# Reading the interface of a minibinder for an Rgg-type regulator

The starting design is a 63-residue minibinder whose four helices lie against a largely helical target, the HTH-type transcriptional regulator Rgg C-terminal domain-containing protein of Tetragenococcus halophilus (possibly one domain of it). All structures and binding effects here are computed predictions, not experimental findings.

Target: MLPYSLMIILLQEVLKAQNRYTFYRNSDFIFAMALSNCIDRMIIEGDVTNAIKNLRLLNNLTIEITMDGFRLLAKYYEAKVTFLYLDEIKGEEELLNVLTTSQFLGNGQLVDEIKGLID

Starting design: MTAEERAREALERARSSAPGSEEAYQAYKEIFYELILENGLEEIMRELFPEEYEEAIRILESQ

Predicted structure:
């Protein structure tokens, strides 16, 4: 596992490199995966400012329908940040919306994760 | 080598290589690799969104 400060530096470097190397659709999908992993770590560390900042970027990357899995993941992280750190009542409402969507789509792992989080 | 050692070496190569060079590009791909495929950082996608994980792996391995 990377030290948190190093992970942040690496993320900043790949954000800069993305612009220079013009990563096309392949780069967007790869970047969405890297960004999602970093956001998960930011939430674990309680770094709410960085989590929110990077969730905006993830949302912008995941507009297209081929990215719907990352859009669901982004909604989950938004709800989780809100629930854990900002507004528990609003966050629970958002988590329940993600739960319903995950049940409809058959994502059993995310369903179990949300149930564990809200009891 | 640990993931931290690999990432620090790739970062050093990225920063010491001419911008836009093939060497810089390869170093940045290695940094992407450490952010995505190291066990501690890939866990969320593999466990919660396995189809997206498999597609990302296919893309990475095709490059």
């Amino acid at each position: 596992m990377l030290p948190y400060s190093l992970m942040i530096i690496l993320l900043q470097e790949v954000l800069k490199a993305q612009n220079r190397y013009t990563f096309y659709r392949n780069s967007d999908f790869i970047f969405a995966m890297a960004l999602s992993n970093c956001i998960d770590r930011m939430i674990i560390e309680g770094d709410v400012t960085n989590a929110i900042k990077n969730l905006r970027l993830l949302n912008n990357l995941t507009i297209e329908i081929t990215m719907d899995g990352f859009r669901l993941l982004a909604k989950y992280y938004e709800a989780k940040v809100t629930f854990l750190y900002l507004d528990e009542i609003k966050g629970e409402e958002e988590l329940l919306n993600v739960l319903t969507t995950s049940q409809f789509l058959g994502n059993g792992q995310l369903v179990d994760e949300i149930k564990g989080l809200i009891d | 080598m640990t993931a931290e050692e690999r990432a620090r070496e790739a970062l050093e190569r990225a920063r010491s290589s001419a911008p836009g060079s093939e060497e810089a590009y390869q170093a940045y791909k290695e940094i992407f690799y450490e952010l995505i495929l190291e066990n501690g950082l890939e866990e969320i996608m593999r466990e919660l969104f396995p189809e997206e994980y498999e597609e990302a792996i296919r893309i990475l391995e095709s490059q």

The binder's first helix runs along target P3, L6, L10 and E13, and binder R15 forms a salt bridge with that glutamate. Its second helix covers target L10, V14, Y21 and I30, while the last two reach target M33 and L73. Each mutant adds one substitution to the best design so far.

## L35D

Binder L35, in helix 2, rests on target L10 and V14, and its backbone hydrogen-bonds to target N37. Should L35D go into affinity maturation?

No; it is predicted to undermine binding. The model finds no reliable placement for the mutant, plausibly because a charged carboxylate is costly to bury against hydrocarbon side chains.

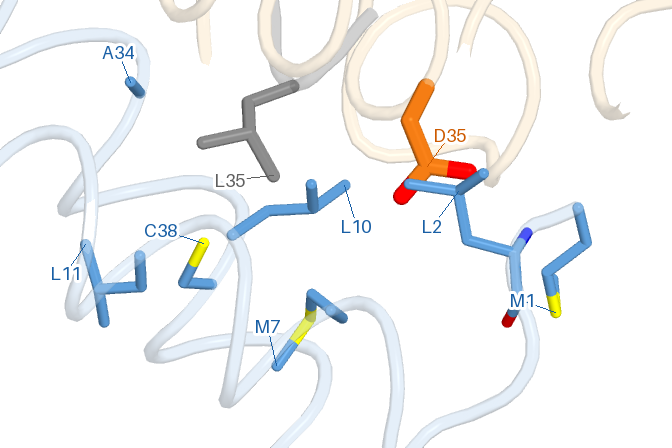
L35D laid onto the earlier design's pose near target L10, L11 and A34, with the old side chain gray, the new one orange and target residues blue. Here and below, any dashes link polar atoms that lie close in one sampled model; the text follows the consensus of the predictions, so the two can differ.

## L11M

Binder L11, in helix 1, touches target L10 and E13. What happens to binding with L11M?

Predicted binding deteriorates. Methionine keeps both contacts and adds target I9, but the binder shifts, and its L35 and I36 lose their backbone hydrogen bonds to target N37. The longer side chain may disturb how the helices sit.

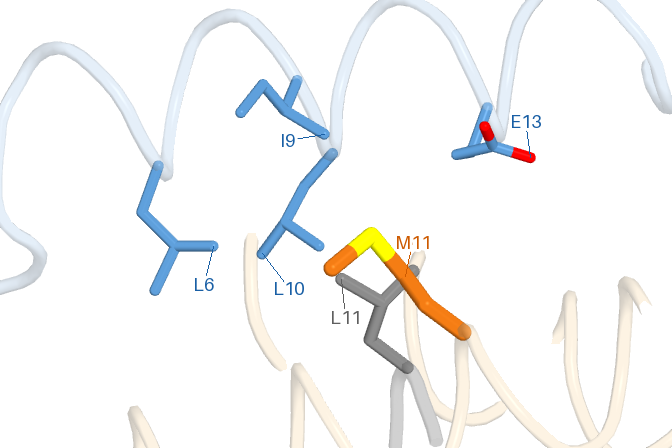
L11M beside target I9, L10 and E13.

## E55S

Binder E55, in helix 4, has no lasting contact with the target. Is E55S expected to increase affinity?

No; no change is expected, so E55 stays. Serine hydrogen-bonds to target N26, but a peripheral bond probably gains little over bonding to water.

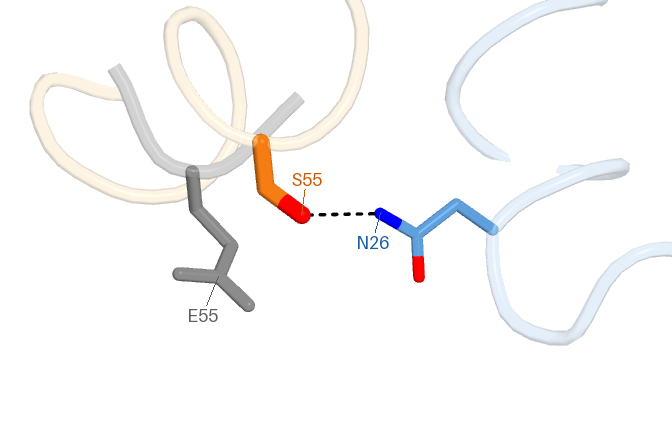
E55S near target N26, with the old binder laid onto the new pose.

## L60A

Binder L60, late in helix 4, does not consistently reach the target. Should L60A be taken forward?

It is optional and is left out, as predicted binding is about the same. Alanine makes no stable contact either, suggesting that bulk matters little here.

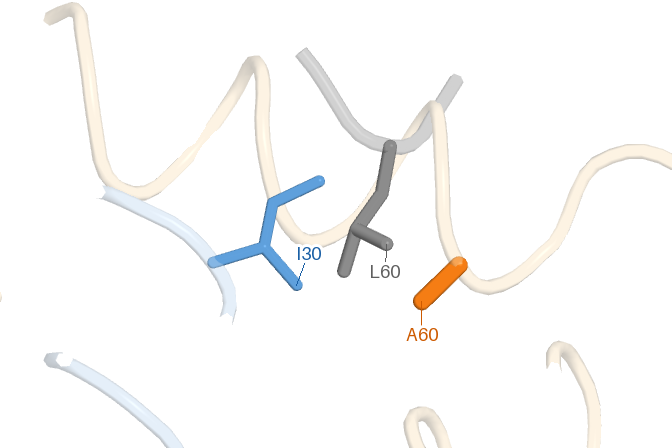
L60A near target I30.

## I59M

Binder I59, also in helix 4, lacks a persistent partner on the target. How does binding respond to I59M?

It stays level in the prediction, and isoleucine remains. Methionine reaches target F23 and Y24, while binder M45 loses target L73. Extra packing at this edge seems to bring no net benefit.

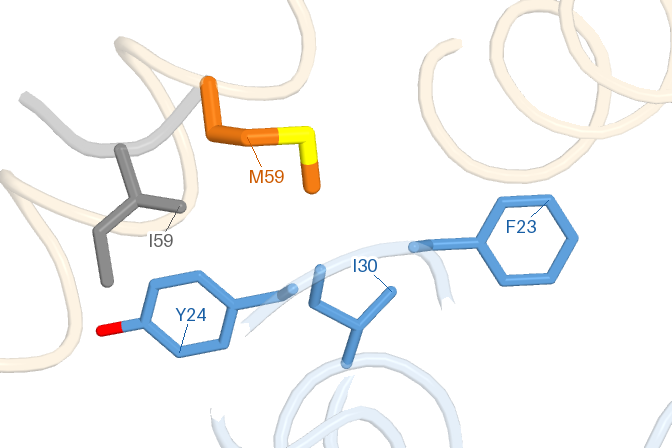
I59M near target F23, Y24 and I30, with the old binder laid onto the new pose.

## L35E

Binder L35 sits against target L10 and V14, with a backbone hydrogen bond to target N37. Is L35E expected to raise affinity?

No; a decrease is expected. The binder shifts, and glutamate gives up those contacts for target L2. Although longer than aspartate, it presumably faces the same penalty for burying a charge.

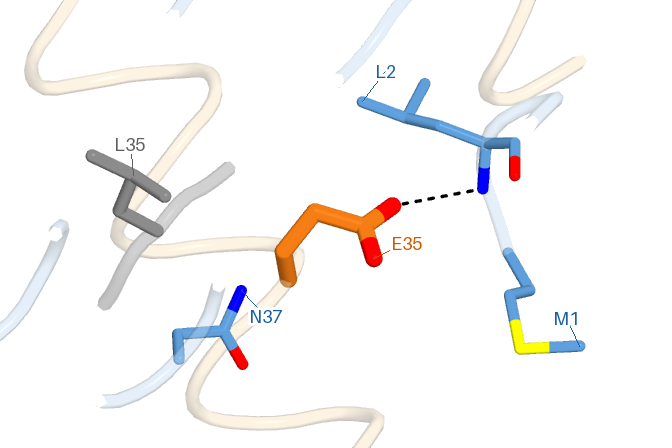
L35E near target M1, L2 and N37, with the old binder laid onto the new pose.

## A24L

Binder A24, in helix 2, only grazes target Y21. Does A24L belong in the next round?

It is optional and is not kept; modelled binding seems unaffected. Leucine also just skims target Y21, so its added bulk apparently finds little to cover.

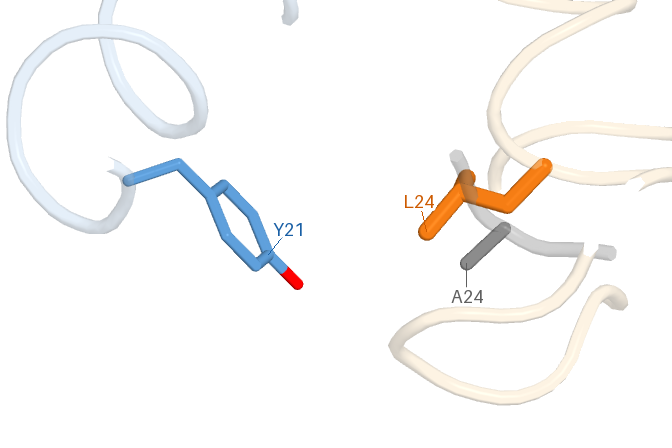
A24L beside target Y21.

## I31T

Binder I31, in helix 2, lies against target L10 and V14. What does I31T do to binding?

Binding is predicted to weaken. Threonine touches the same residues, but it is smaller and carries a hydroxyl, which probably suits this nonpolar patch less well.

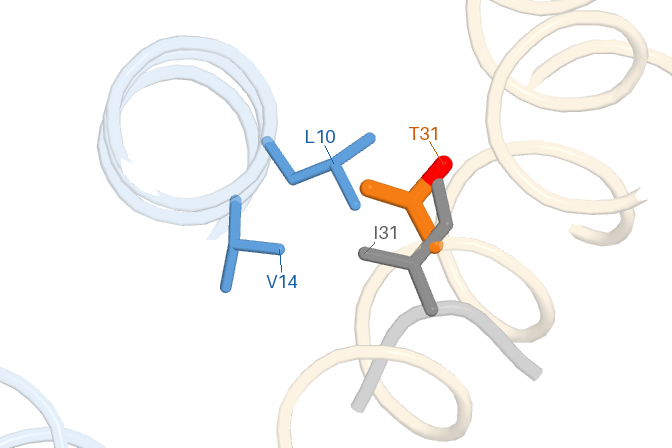
I31T against target L10 and V14.

## Y53P

Binder Y53, in helix 4, leans on target M33. Is Y53P expected to strengthen binding?

No; weaker binding is expected. Proline loses that contact, while binder M45 and F49 part from target L73 and G69. Proline lacks a backbone NH and may distort the helix, so the missing ring need not be the whole cause.

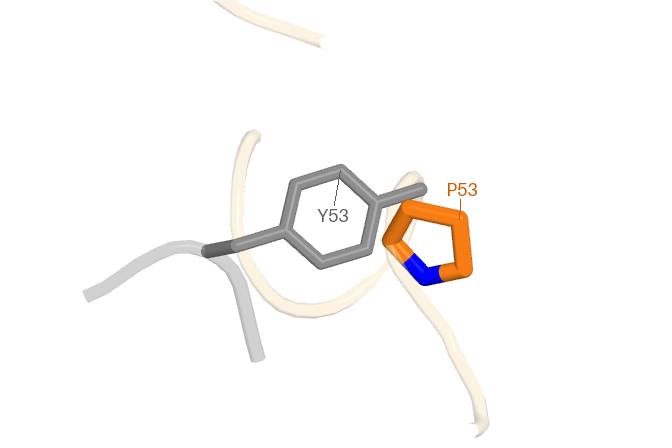
Y53P with the old binder laid onto the new pose and no target residue close enough to draw.

## L41N

Binder L41, in the loop after helix 2, brushes target N37. Should L41N go into affinity maturation?

Yes; it is predicted to boost binding, and this mutant becomes the best design so far. N41 makes a backbone hydrogen bond to target D40 and another hydrogen bond to target E113. Nearby, binder E38 pairs backbones with target L2, and binder N39 touches target M7 and hydrogen-bonds to target R41, though binder L35 loses its bond to target N37. An amide likely suits these charged surroundings better than leucine and helps the loop settle.

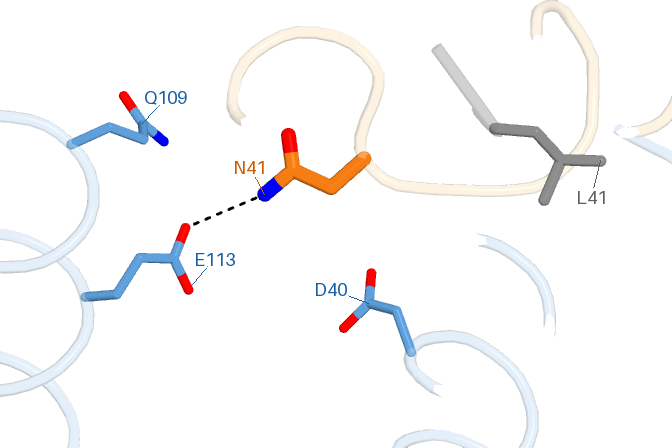
L41N near target D40, Q109 and E113, with the old binder laid onto the new pose.

## A7V

Binder A7, in helix 1, lightly touches target L2, L6 and L10. What happens when the binder, now with N41, also carries A7V?

Predicted binding deteriorates. Valine presses on target L6 and L10, but the backbone bonds from binder G20 to target Y21 and binder E38 to target L2 disappear. A branched side chain may crowd this spot.

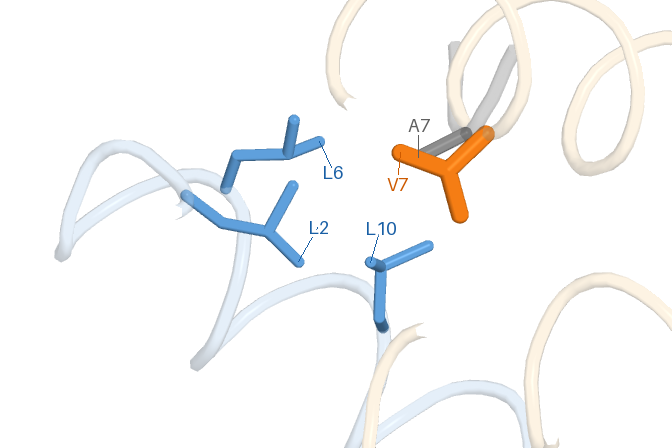
A7V among target L2, L6 and L10.

## Y25E

Binder Y25, in helix 2, lies on target Y21 and F23. Is Y25E expected to increase affinity?

No; little change is expected, and tyrosine stays. Glutamate scarcely reaches target F23, and the same two backbone bonds vanish as with A7V. The aromatic contact seems dispensable, and losing those bonds may not fully explain the A7V result.

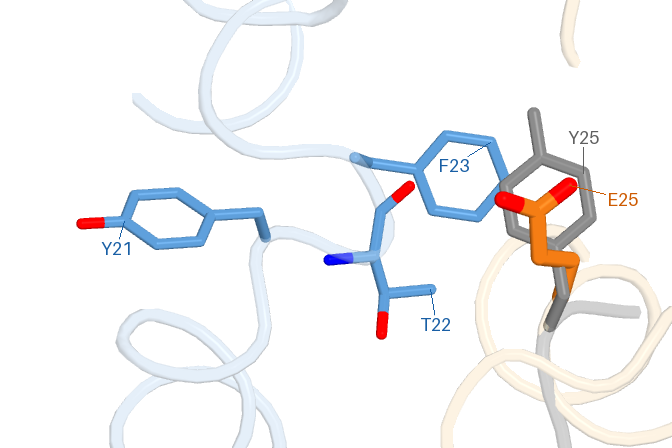
Y25E near target Y21, T22 and F23.

## Y28V

Binder Y28, in helix 2, hydrogen-bonds to target E13 and also contacts target A17 and Y21. Should Y28V be taken forward?

It is optional and is set aside, since predicted binding holds steady. Valine loses target E13 but keeps A17 and Y21, while binder L35 regains its bond to target N37. A smaller hydrophobic group appears sufficient.

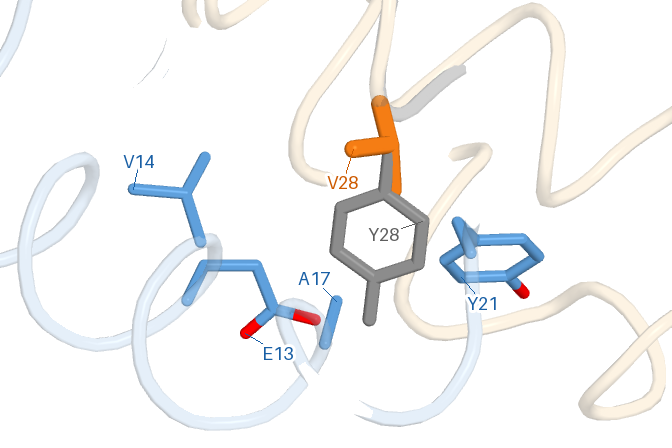
Y28V near target E13, A17 and Y21.

## I59A

In the best design so far, binder I59 touches target Y24 and I30. How does binding respond to I59A?

It stays level in the model, so isoleucine remains. Alanine retains only target Y24. Together with I59M, this suggests that size matters little here.

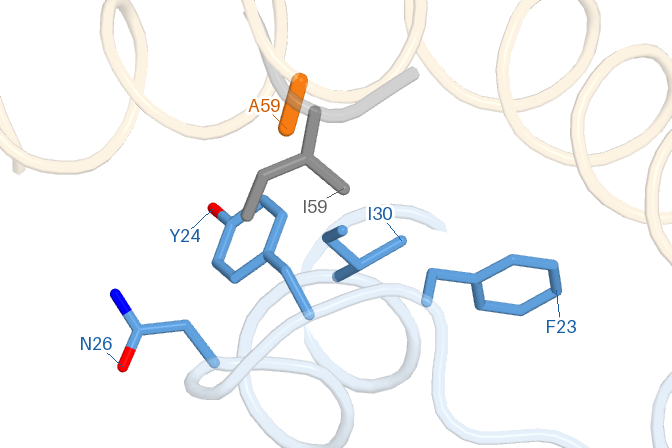
I59A near target F23, Y24 and I30.

## E34Y

Binder E34, in helix 2, rests against target L2. Is E34Y expected to raise affinity?

No; about the same affinity is expected, and glutamate stays. The ring meets the same leucine and adds no partner, perhaps because the target's terminal loop offers no pocket for it.

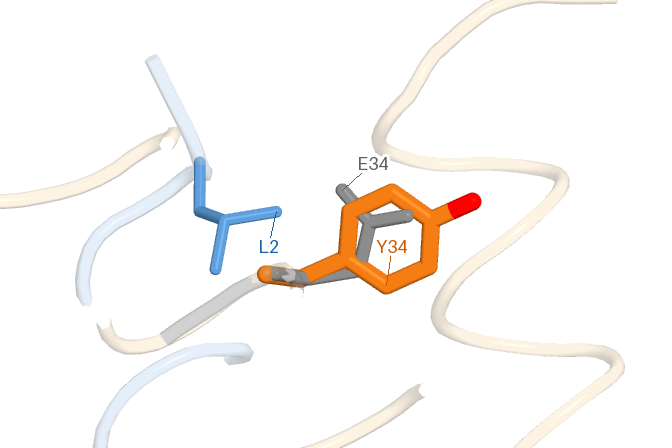
E34Y beside target L2.

## L35N

Binder L35 now contacts target L10, V14 and A34. Does L35N belong in the next round?

No; it is predicted to undermine binding. Asparagine only skims target L10 and its surroundings, and binder E38 loses its backbone bond to target L2. Since a neutral amide fares poorly along with both acids, the site probably needs hydrophobic bulk, beyond mere absence of charge.

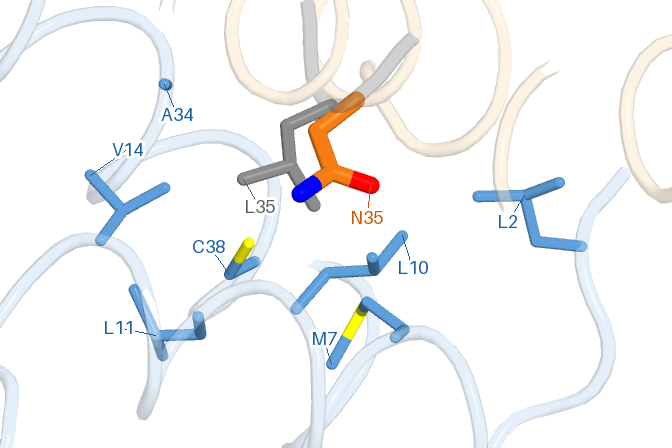
L35N near target L10, V14 and A34.

## A24V

Binder A24 makes only glancing contact with target Y21. What does A24V do to binding?

Predicted binding stays level, and alanine is retained. Valine finds no regular partner. As with leucine, the position seems to tolerate bulk without profiting from it.

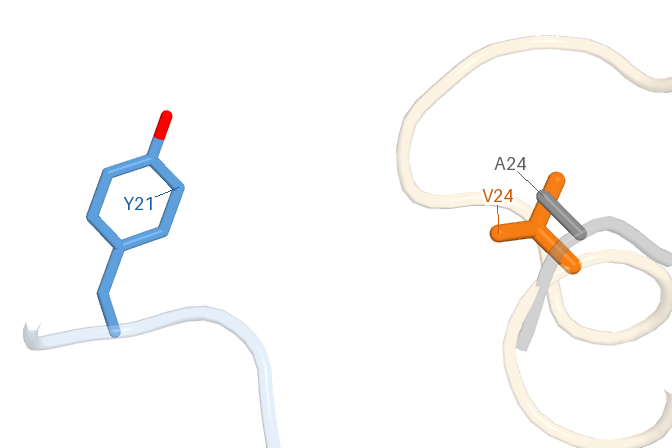
A24V near target Y21.

## I44L

Binder I44, in helix 3, touches target L73 and Q109. Is I44L expected to increase affinity?

Yes, an increase is expected, and I44L joins L41N in the best design so far. Leucine lies against target E113 instead, while binder I59 loses target Y24. These contacts do not explain the gain, though leucine's stronger preference for helices may contribute.

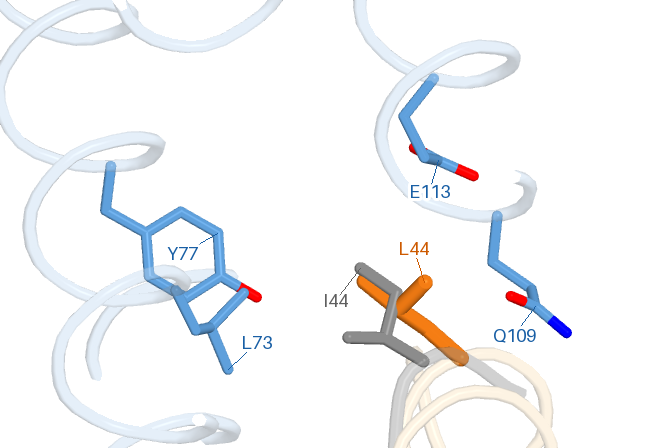
I44L among target L73, Y77, Q109 and E113.

## E38S

Binder E38, in the loop after helix 2, forms a backbone-to-backbone hydrogen bond with target L2. Should E38S go into affinity maturation?

Yes; it is predicted to boost binding greatly, and it is kept. Serine preserves that bond, and binder N41 gains a hydrogen bond to target D40. A small, uncharged residue may let the loop fit more closely, although so modest a contact change does not account for the size of the effect.

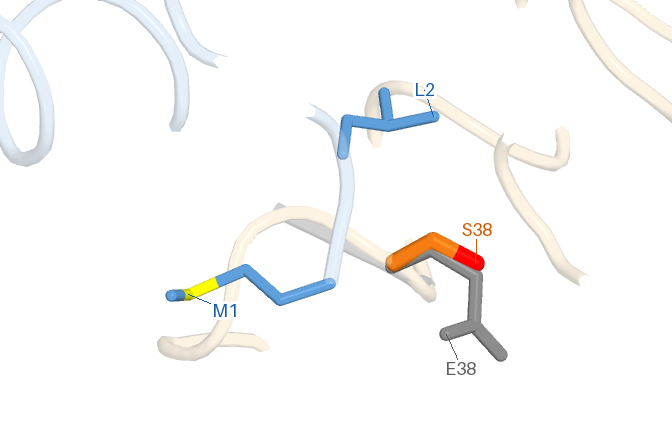
E38S beside target M1 and L2.

## The resulting design

The best design overall carries E38S+L41N+I44L and is predicted to bind far better than the start, with a confidently modelled interface.

Final design: MTAEERAREALERARSSAPGSEEAYQAYKEIFYELILSNGNEELMRELFPEEYEEAIRILESQ

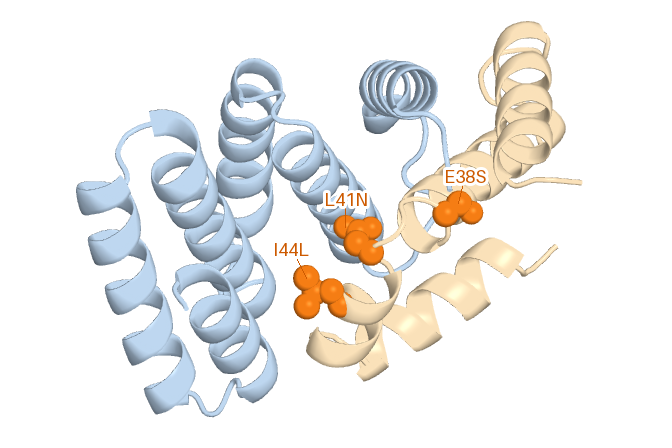
The final complex, with the target pale blue, the binder pale orange and side chains that differ from the start as orange spheres.

## What this target wants

The predictions favor hydrophobic side chains at binder positions 31 and 35, covering target L10 and V14. In helix 1 they prefer a small alanine at 7 and leucine over methionine at 11. Binder F32, I36, M45 and F49 extend the packing toward target I30, M33 and L73, but none was varied.

In the loop after helix 2, the predictions favor small, neutral, polar residues: serine at binder position 38, beside target L2, and asparagine at 41, facing target D40. Just beyond, leucine is preferred to isoleucine at 44.

Binder positions 24, 25, 28, 34, 55, 59 and 60 tolerate the substitutions tried without a predicted gain. The changes to avoid are polar or charged groups on the hydrophobic patch, valine at 7, methionine at 11 and proline at 53.